Nanobody variants against a bacterial toxin

Target, a bacterial toxin or one domain of it: MKVFAWSAEKNEKLQRERSISFELVVSQIAAGKILDILEHPDQTRYAGQRLLVVEIDDYAFLVPFIETEQEIFLKTIIPSRKATKKYLKGGK

Starting nanobody binder, numbered sequentially along the chain: QVQLQESGGGLVQPGGSLRLSCAASGRLDSDEPIGWFRQAPGKGREFVASIIEMFGLFDYTDSVKGRFTISRDNAKNTMYLQMNNLKPEDTATYYCARELFRISGRRLGQYDHWGQGTQVTVSS

Folding the sequences together gives this model.
């Protein structure tokens, strides 16, 4: 079983500026709140990255990640109004 | 703390075009959604358009789809709203803002900092 990892510096910034954390994302994944898994739209700049679409508090978040043999490295957490409309039908 | 300044508004006839600019005083991260909102006299602010630069993903409210185009110039640290085929109902003060979601239940586009806005008036 692979472990989740992330940059501590990025996590602190997300908490400070957006009141969200990678720990919260992992808890939602464990609760079965993955809505989809997509390829990163910009494969030129972000080759090999995929996106988790995660539901948190009735909203959809995009979580780019890189998977290695040892870990799933989470890059950032991005709220998406468009994904919320598509996957949850309540995106306002 | 990033400050955003809108410009480019004006008076235009129906069917006309304007390009609004949103200049940022500090770096805008590619993983932060940023967008345009508008407020007509006597009404609340409404979402117009947004962009997530990291994904090249755009969102538009239905009434502006096909007429408005949001874009971003990272070298100039500036976001734009190209508004074509303007209608009287587009008359409003336009604001740019970072679109954030707070976990504590705010589900509409969140904004940290509002500028003074730029006035767009569409009148014959």
């Amino acid at each position: 079983m692979k472990v989740f990892a992330w940059s501590a510096e990025k996590n602190e910034k997300l908490q400070r500026e957006r009141s969200i954390s990678f720990e919260l994302v992992v808890s939602q994944i464990a609760a079965g709140k993955i809505l989809d898994i997509l390829e990163h739209p910009d494969q030129t700049r972000y080759a090999g990255q995929r996106l988790l679409v995660v539901e948190i508090d009735d909203y959809a978040f995009l979580v780019p990640f890189i998977e290695t043999e040892q870990e799933i490295f989470l890059k950032t957490i991005i709220p998406s109004r468009k994904a919320t409309k598509k996957y949850l039908k309540g995106g306002k | 703390q990033v400050q955003l300044q809108e410009s480019g508004g004006g008076l235009v006839q129906p069917g006309g075009s304007l390009r609004l600019s949103c200049a940022a005083s500090g770096r805008l991260d590619s993983d932060e959604p940023i967008g345009w909102f508008r407020q007509a006299p006597g009404k609340g602010r409404e979402f117009v358009a947004s962009i997530i630069e990291m994904f090249g993903l755009f969102d538009y409210t239905d009434s502006v789809k096909g007429r408005f185009t949001i874009s971003r110039d990272n070298a100039k640290n500036t976001m734009y709203l190209q508004m074509n085929n303007l209608k009287p109902e587009d008359t409003a003060t336009y604001y740019c803002a970072r679109e954030l979601f707070r976990i504590s239940g705010r589900r509409l586009g969140q904004y940290d900092h509002w500028g003074q806005g730029t006035q767009v008036t569409v009148s014959s």

All structures and binding effects described here are predicted by computation, not measured in a laboratory.

1. D31→L + I52→M. In CDR1 of the binder, D31 forms salt bridges with target K10 and R18, hydrogen-bonds to R18 and T76, and lies against T76 and I78. Binder I52, in CDR2, also touches I78. The variant comes out far behind the starting design in the prediction, with no reliable binding pose. Leucine cannot pair with the target's positive charges, which is a plausible cause, although the methionine may contribute.

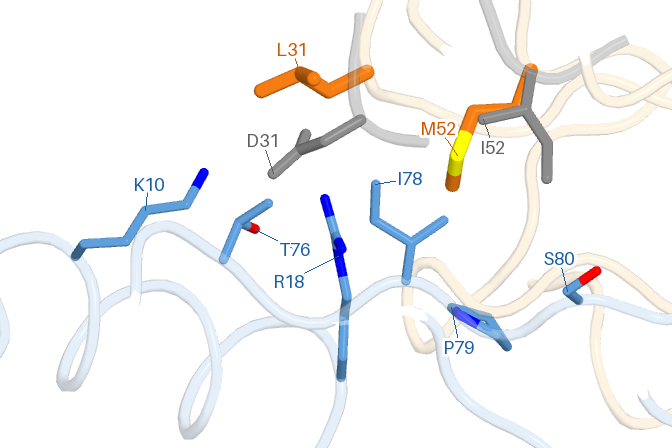
D31→L + I52→M with target K10, R18, T76 and I78, showing old side chains in gray, new ones in orange and target residues in blue. Throughout, dashed lines are the polar contacts of just the one model drawn; the description keeps to bonds found in a majority of the models.

2. E99→M + F101→L. Both positions are in CDR3, where E99 only grazes target Y59, P79 and R81, while F101 rests against the aromatic strand residues Y59 and F61. Predicted affinity decreases sharply, and the model cannot place the binder with confidence. Leucine may offer too little flat surface to those rings, or the lost charge at 99 may matter.

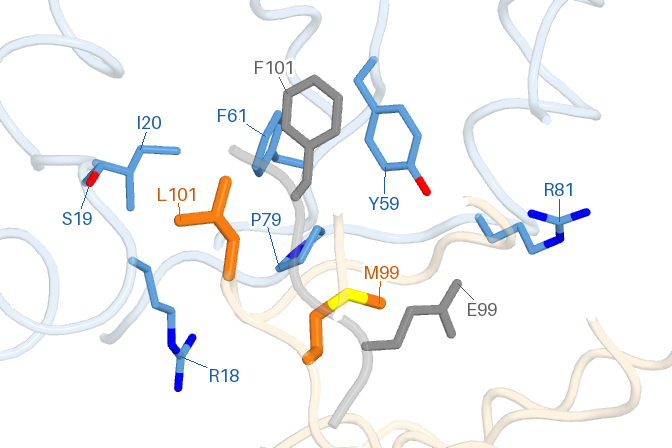
E99→M + F101→L beside target Y59, F61, P79 and R81.

3. G56→R + F101→W. G56 in CDR2 has no consistent contact with the target, and F101 lies against target Y59 and F61. This variant ranks higher in the prediction and becomes the running best, so both replacements carry forward. W101 keeps the aromatic contacts and also reaches target R18 and S19, while binder D59 loses its salt bridge to target K85. R56 finds no lasting partner in this model. The broader ring is the likelier source of the gain, though it is not tested alone.

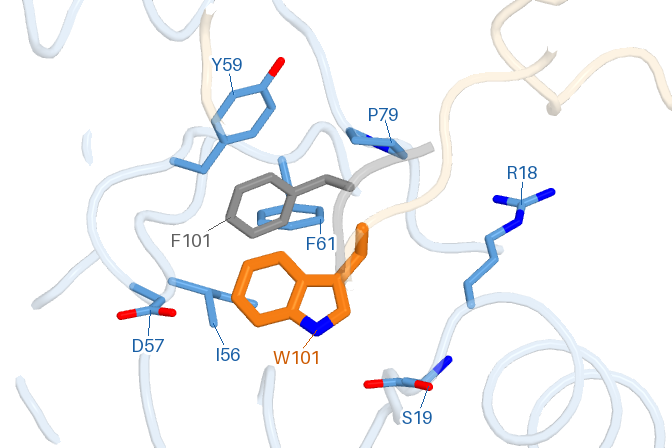
F101→W among target R18, S19, Y59 and F61.

4. F58→T + E99→R. In the running best, the backbone of CDR2 residue F58 hydrogen-bonds to target K82, and E99 now hydrogen-bonds to target Y59. Predicted affinity is much lower, and no dependable pose emerges. Arginine reverses the charge at 99 near target R81, which could be repulsive, but the effect of the threonine cannot be separated from this.

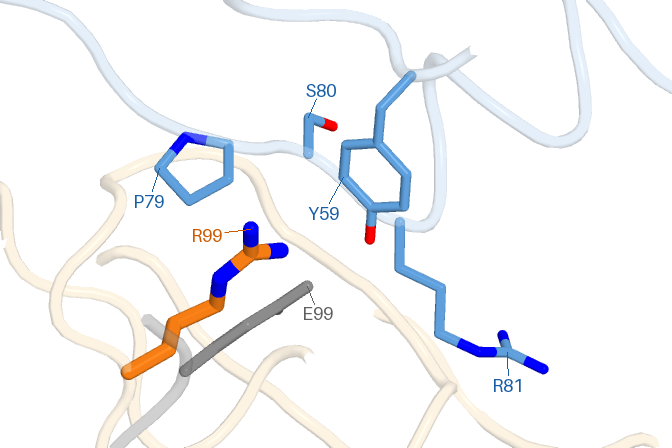
E99→R near target Y59, P79 and R81.

5. E99→R + I103→Y. E99 supplies the hydrogen bond to target Y59. I103 in CDR3, which touches target I20 and L24 in the starting design, has no regular partner in the running best. The pair falls far behind in the prediction, leaving the binder's placement uncertain. Arginine at 99 is shared with the previous variant, which strengthens the suspicion that a long, positive side chain is a poor fit here.

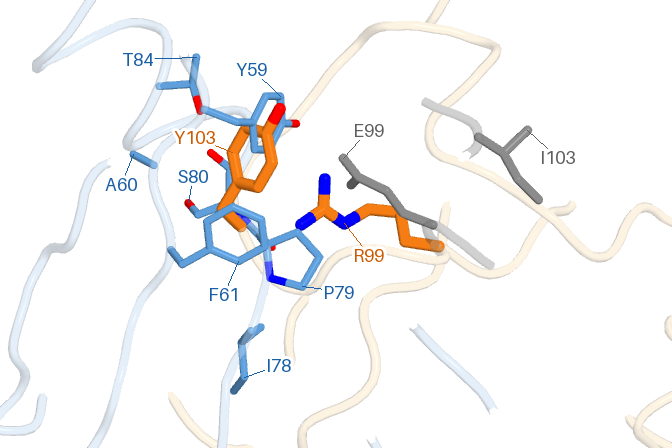
E99→R + I103→Y with target Y59, F61, I78 and P79.

6. F55→Y + I103→Y. F55 in CDR2 sits in a largely nonpolar patch made of target H40, P41, L51, L62, P64 and I78, while I103 has no fixed contact. Predicted affinity decreases. The pose shifts, and Y55 trades P41, L51 and L62 for Q49 and T76, with a backbone hydrogen bond to H40. Y103 reaches target I20, L24 and I56 and hydrogen-bonds to R18 and D57, and binder R102 gains contacts around target R18. However, binder D31 loses its bonds to target R18 and T76. The new CDR3 contacts apparently do not make up for those given up elsewhere.

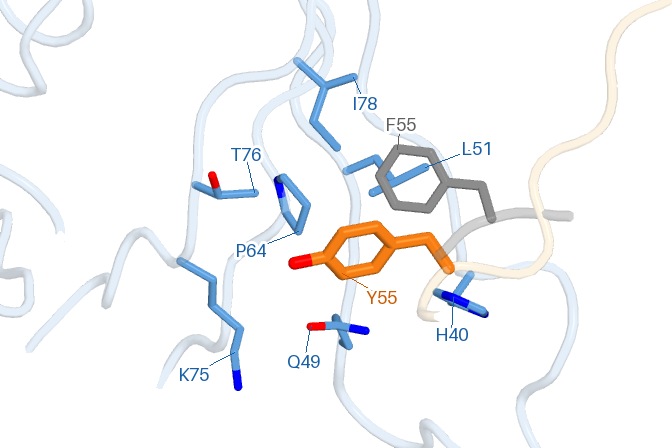
F55→Y with target H40, Q49, L51, P64, T76 and I78.

7. F58→T + G109→D. F58 bonds to target K82 through its backbone, and G109 in CDR3 makes no persistent target contact. The variant ranks far lower in the prediction and has no trustworthy pose. The contacts do not explain this, since threonine has the same backbone groups. The phenylalanine ring or the flexible glycine may help shape its own loop.

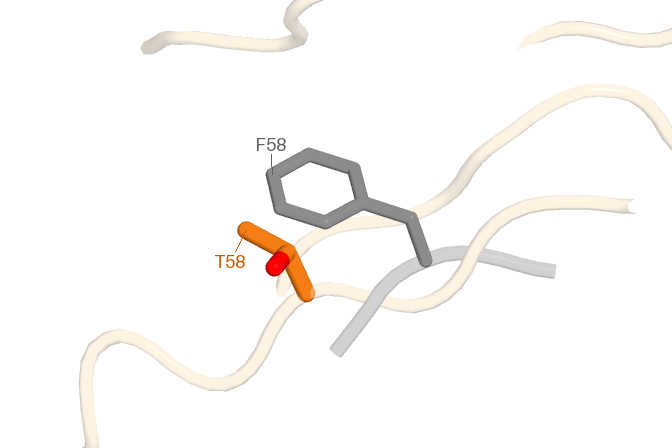
F58→T, with no target residue near enough to be drawn.

8. E32→R + F55→V. E32 in CDR1 lies close to the like charge of target E17, and F55 covers the patch around target L51, L62 and P64. A large decrease in predicted affinity follows, and the binder takes up no clear position. Valine may be too short to span the patch. Arginine could also exchange one repulsion for another, since target R18 is next to E17.

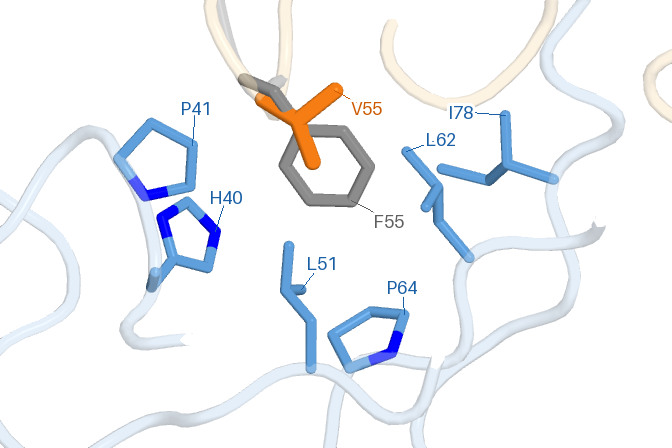
F55→V with target H40, P41, L51, L62, P64 and I78.

9. E53→F + R102→Y. Neither E53 in CDR2 nor R102 in CDR3 holds a stable contact with the target in the running best. In the prediction the variant comes out far behind, without a convincing pose. No lost contact accounts for this. Turning these charged residues into aromatics may alter the neighbouring parts of the loops, which do bear on the target.

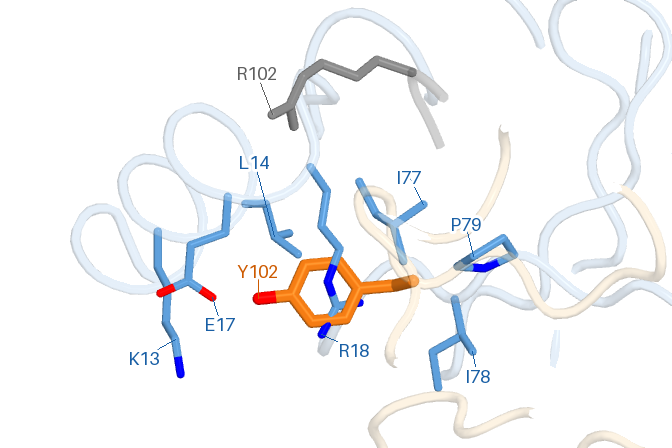
R102→Y near target K13, L14, E17 and R18.

10. D59→Q + L100→I. Binder D59 in CDR2 forms a salt bridge with target R81 and touches K82, whereas L100 in CDR3 has no regular contact. Predicted affinity is lower. Q59 still touches both helix residues and hydrogen-bonds to the K82 backbone, but the salt bridge is gone, as is the bond from binder F58 to K82. I100 just brushes target E17. Binder E53, M54 and R56 gain contacts with target R45, Y46 and D42, respectively. The result suggests that this basic stretch prefers an acid to a neutral amide.

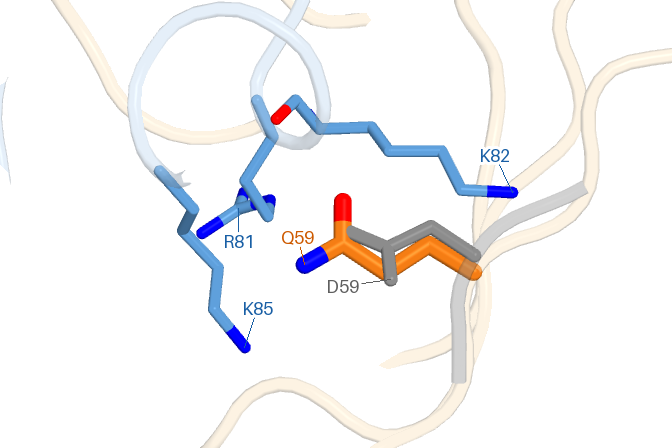
D59→Q beside target R81, K82 and K85.

11. D31→I + R106→Y. D31 pairs with target K10 and R18 and hydrogen-bonds to T76, while R106 in CDR3 has no consistent partner. The prediction ranks this variant much lower and gives it no firm pose. As in variant 1, a nonpolar side chain replaces the aspartate. The same result alongside a different second replacement suggests that the charge and hydrogen bonds at 31 help anchor the binder.

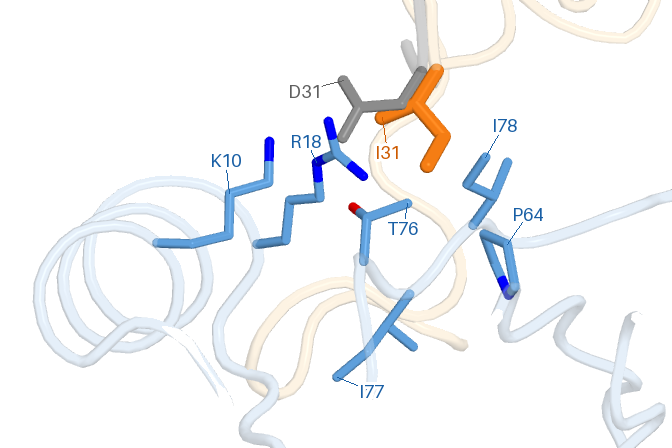
D31→I with target K10, R18, T76 and I78.

12. I52→V + L57→V. In CDR2, I52 leans on target I78, and L57 makes only marginal contact with target L62. Predicted affinity decreases steeply. V52 still meets I78 and V57 skims target P41, so the contacts explain little of so large a change. Each side chain is one carbon smaller, which may loosen the packing that supports the loop.

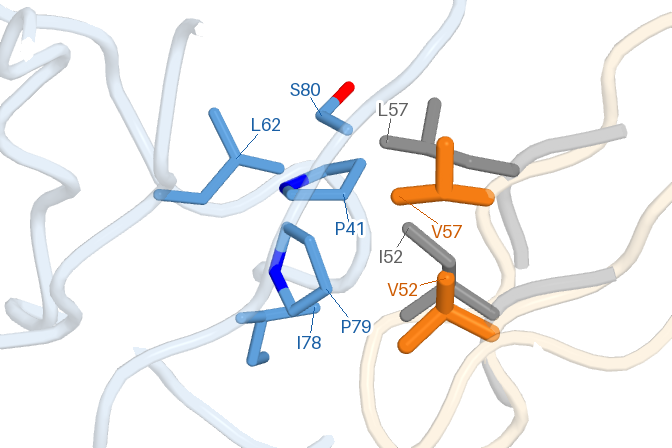
I52→V + L57→V with target P41, L62 and I78.

13. L57→I + G105→T. L57 lightly touches target L62, and G105 in CDR3 forms no lasting contact. The variant finishes far behind in the prediction, and its pose is unresolved. The contacts offer no clear cause. Isoleucine and threonine both branch next to the backbone, so either could restrict the shapes its loop can take.

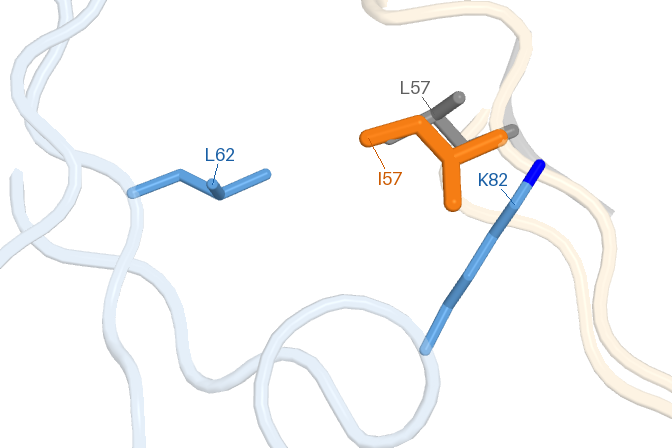
L57→I near target L62 and K82.

14. P33→V + F58→L. P33 in CDR1 nestles against target I78 and P79, and F58 makes the backbone hydrogen bond to target K82. Predicted affinity is far lower. V33 keeps only P79, which binder E99 now also touches, and L58 is left in faint contact with K82. The rigid proline and the aromatic ring may each hold a loop in position, although their separate effects are unknown.

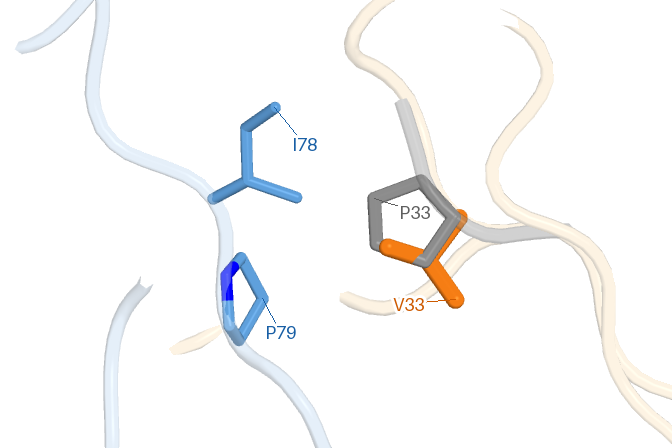
P33→V beside target I78 and P79.

15. F55→I + L57→Y. F55 spans target H40, P41, L51, L62, P64 and I78, with L57 at the edge of L62. Predicted affinity is about unchanged, and the running best stays as it is. In a shifted pose, I55 touches only L51 and P64, Y57 lies against target L62 and K82, and binder D31 loses its backbone hydrogen bond to target R18. The larger residue at 57 may compensate for the smaller one at 55.

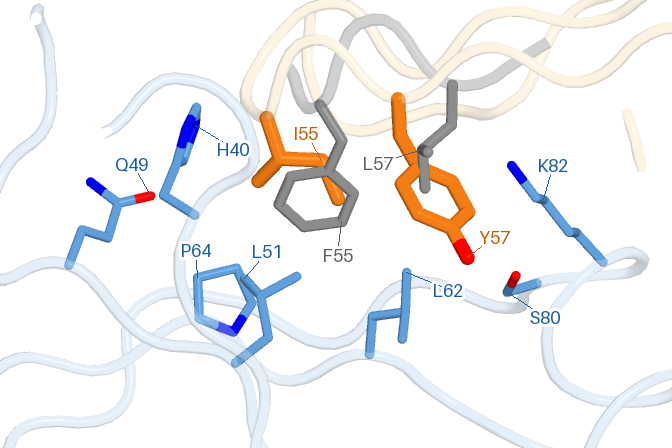
F55→I + L57→Y with target L51, L62, P64 and K82.

16. F55→Y + R106→N. F55 occupies the same mostly nonpolar patch, and R106 has no settled contact with the target. This variant ranks lower in the prediction. N106 finds no partner, and the pose shifts as Y55 again leaves target P41, L51 and L62 for Q49 and T76, with a backbone hydrogen bond to H40. Binder M54, L57 and L108 gain contacts, but the backbone bonds from D31 to target R18 and from F58 to target K82 disappear, along with the contact between M54 and target T76. Both Y55 variants behave alike, suggesting that the hydroxyl is hard to accommodate where phenylalanine sits.

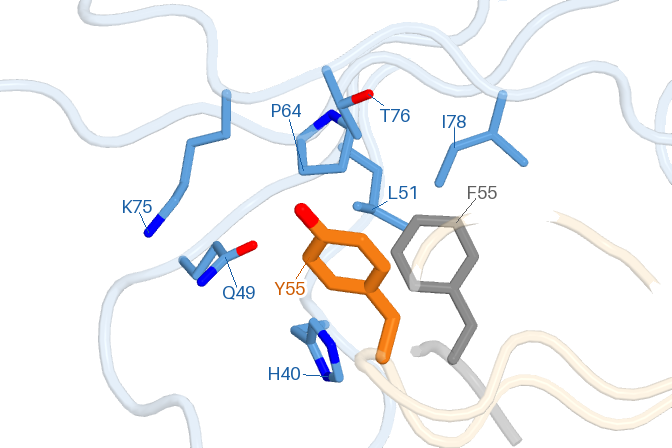
F55→Y among target H40, Q49, P64, T76 and I78.

17. E32→L + F55→M. E32 sits near the negative charge of target E17, and F55 fills the patch around target L51, L62 and P64. Predicted affinity increases, and both replacements carry forward in a new running best. L32 removes the like-charge pairing and lies along target R18, while M55 keeps all of the phenylalanine's partners. Binder E53 gains a salt bridge and a backbone hydrogen bond with target R45, and M54 gains contact with target Y46. Relief of repulsion and the fit of a flexible nonpolar chain may both contribute.

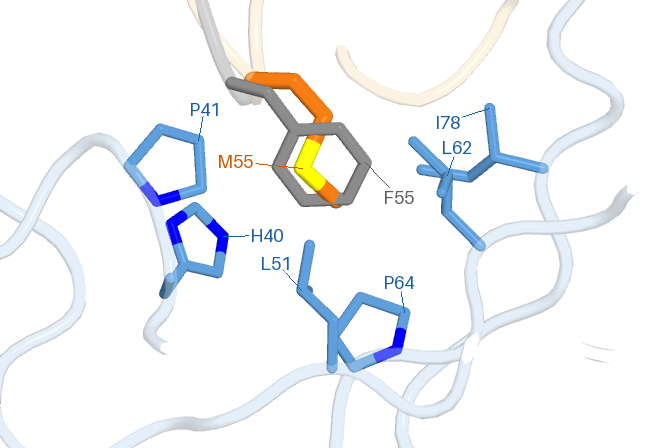
F55→M with target H40, P41, L51, L62, P64 and I78.

18. M54→T + Q110→W. M54 in CDR2 touches target Y46 and T76, and Q110 in CDR3 just reaches target R81. The variant comes out far behind in the prediction. T54 retains only Y46, and W110 has no regular contact. Binder D31 also loses its salt bridge and backbone bond to target R18, and P33 leaves target I78. Threonine may be too short to bridge Y46 and T76, though either replacement could be what disturbs CDR1.

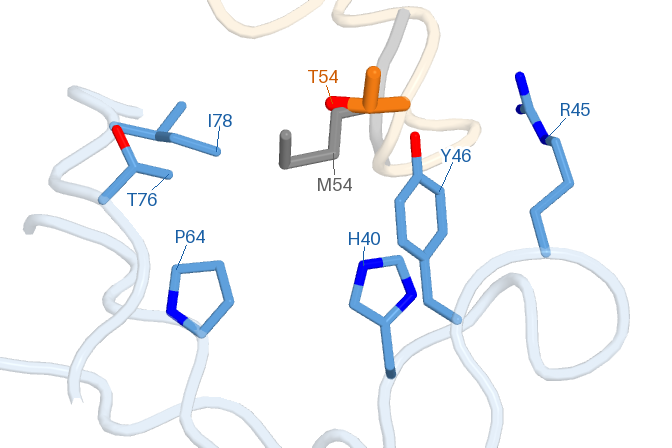
M54→T near target R45, Y46 and T76.

19. P33→I + M55→W. P33 rests on target I78 and P79, and M55 lies across the patch that runs from target H40 and P41 to I78. Predicted affinity is much lower, with no well-defined pose. Tryptophan may be too bulky for the site, and losing the proline may loosen CDR1, as variant 14 also suggests.

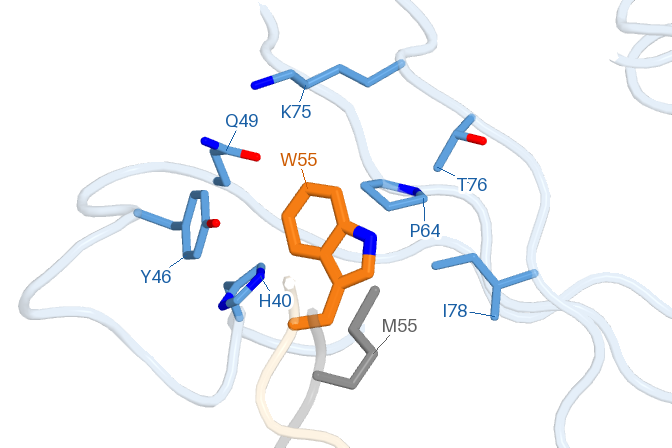
M55→W with target H40, Y46, Q49, P64, T76 and I78.

The best design overall is variant 17, which carries E32→L + F55→M + G56→R + F101→W. Its predicted affinity is far higher than that of the starting design, and its modelled interface is moderately confident.

Final sequence: QVQLQESGGGLVQPGGSLRLSCAASGRLDSDLPIGWFRQAPGKGREFVASIIEMMRLFDYTDSVKGRFTISRDNAKNTMYLQMNNLKPEDTATYYCARELWRISGRRLGQYDHWGQGTQVTVSS

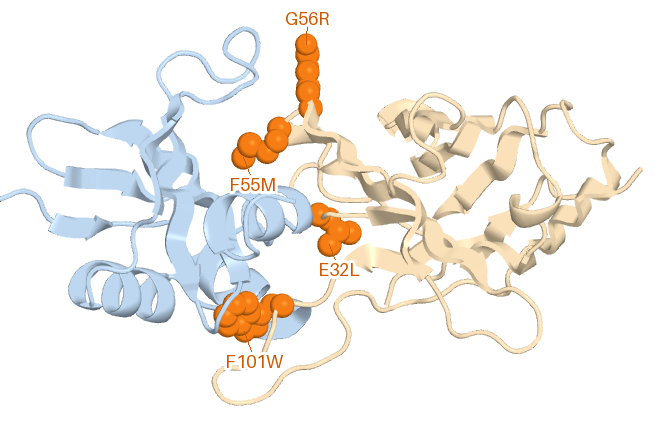
The whole final complex, with the target in pale blue, the binder in pale orange and the side chains that differ from the start as orange spheres.

The predictions favor a binder that covers the target's nonpolar surfaces and meets the basic residues around them with acids. Since every variant changes two positions, the preferences at single positions are inferences. In CDR1, they point to aspartate at 31 for target K10, R18 and T76, an uncharged leucine at 32 beside target E17 and R18, and proline at 33 against target I78 and P79.

In CDR2, position 55 appears to need a nonpolar side chain long enough to span the patch around target L51, L62 and P64. Methionine and phenylalanine both do so, while isoleucine holds level in the prediction when accompanied by tyrosine at 57. The favored design keeps I52 against target I78, M54 across target Y46 and T76, and F58 bonded through its backbone to target K82. In the final model, binder E53, R56 and D59 form salt bridges with target R45, D42 and R81, respectively.

In CDR3, the predictions favor glutamate at 99, hydrogen-bonded to target Y59, and a large aromatic at 101. There, tryptophan ends up against target I20, I56 and F61.

The modelled results argue against nonpolar residues at 31, arginine at 32 or 99, and tyrosine, valine or tryptophan at 55. They also discourage replacing P33 or F58, shortening the side chains at 52, 54 or 101, and removing the charge at 59. Positions with little or no target contact call for care as well, because variants confined to them can still rank far lower in the prediction.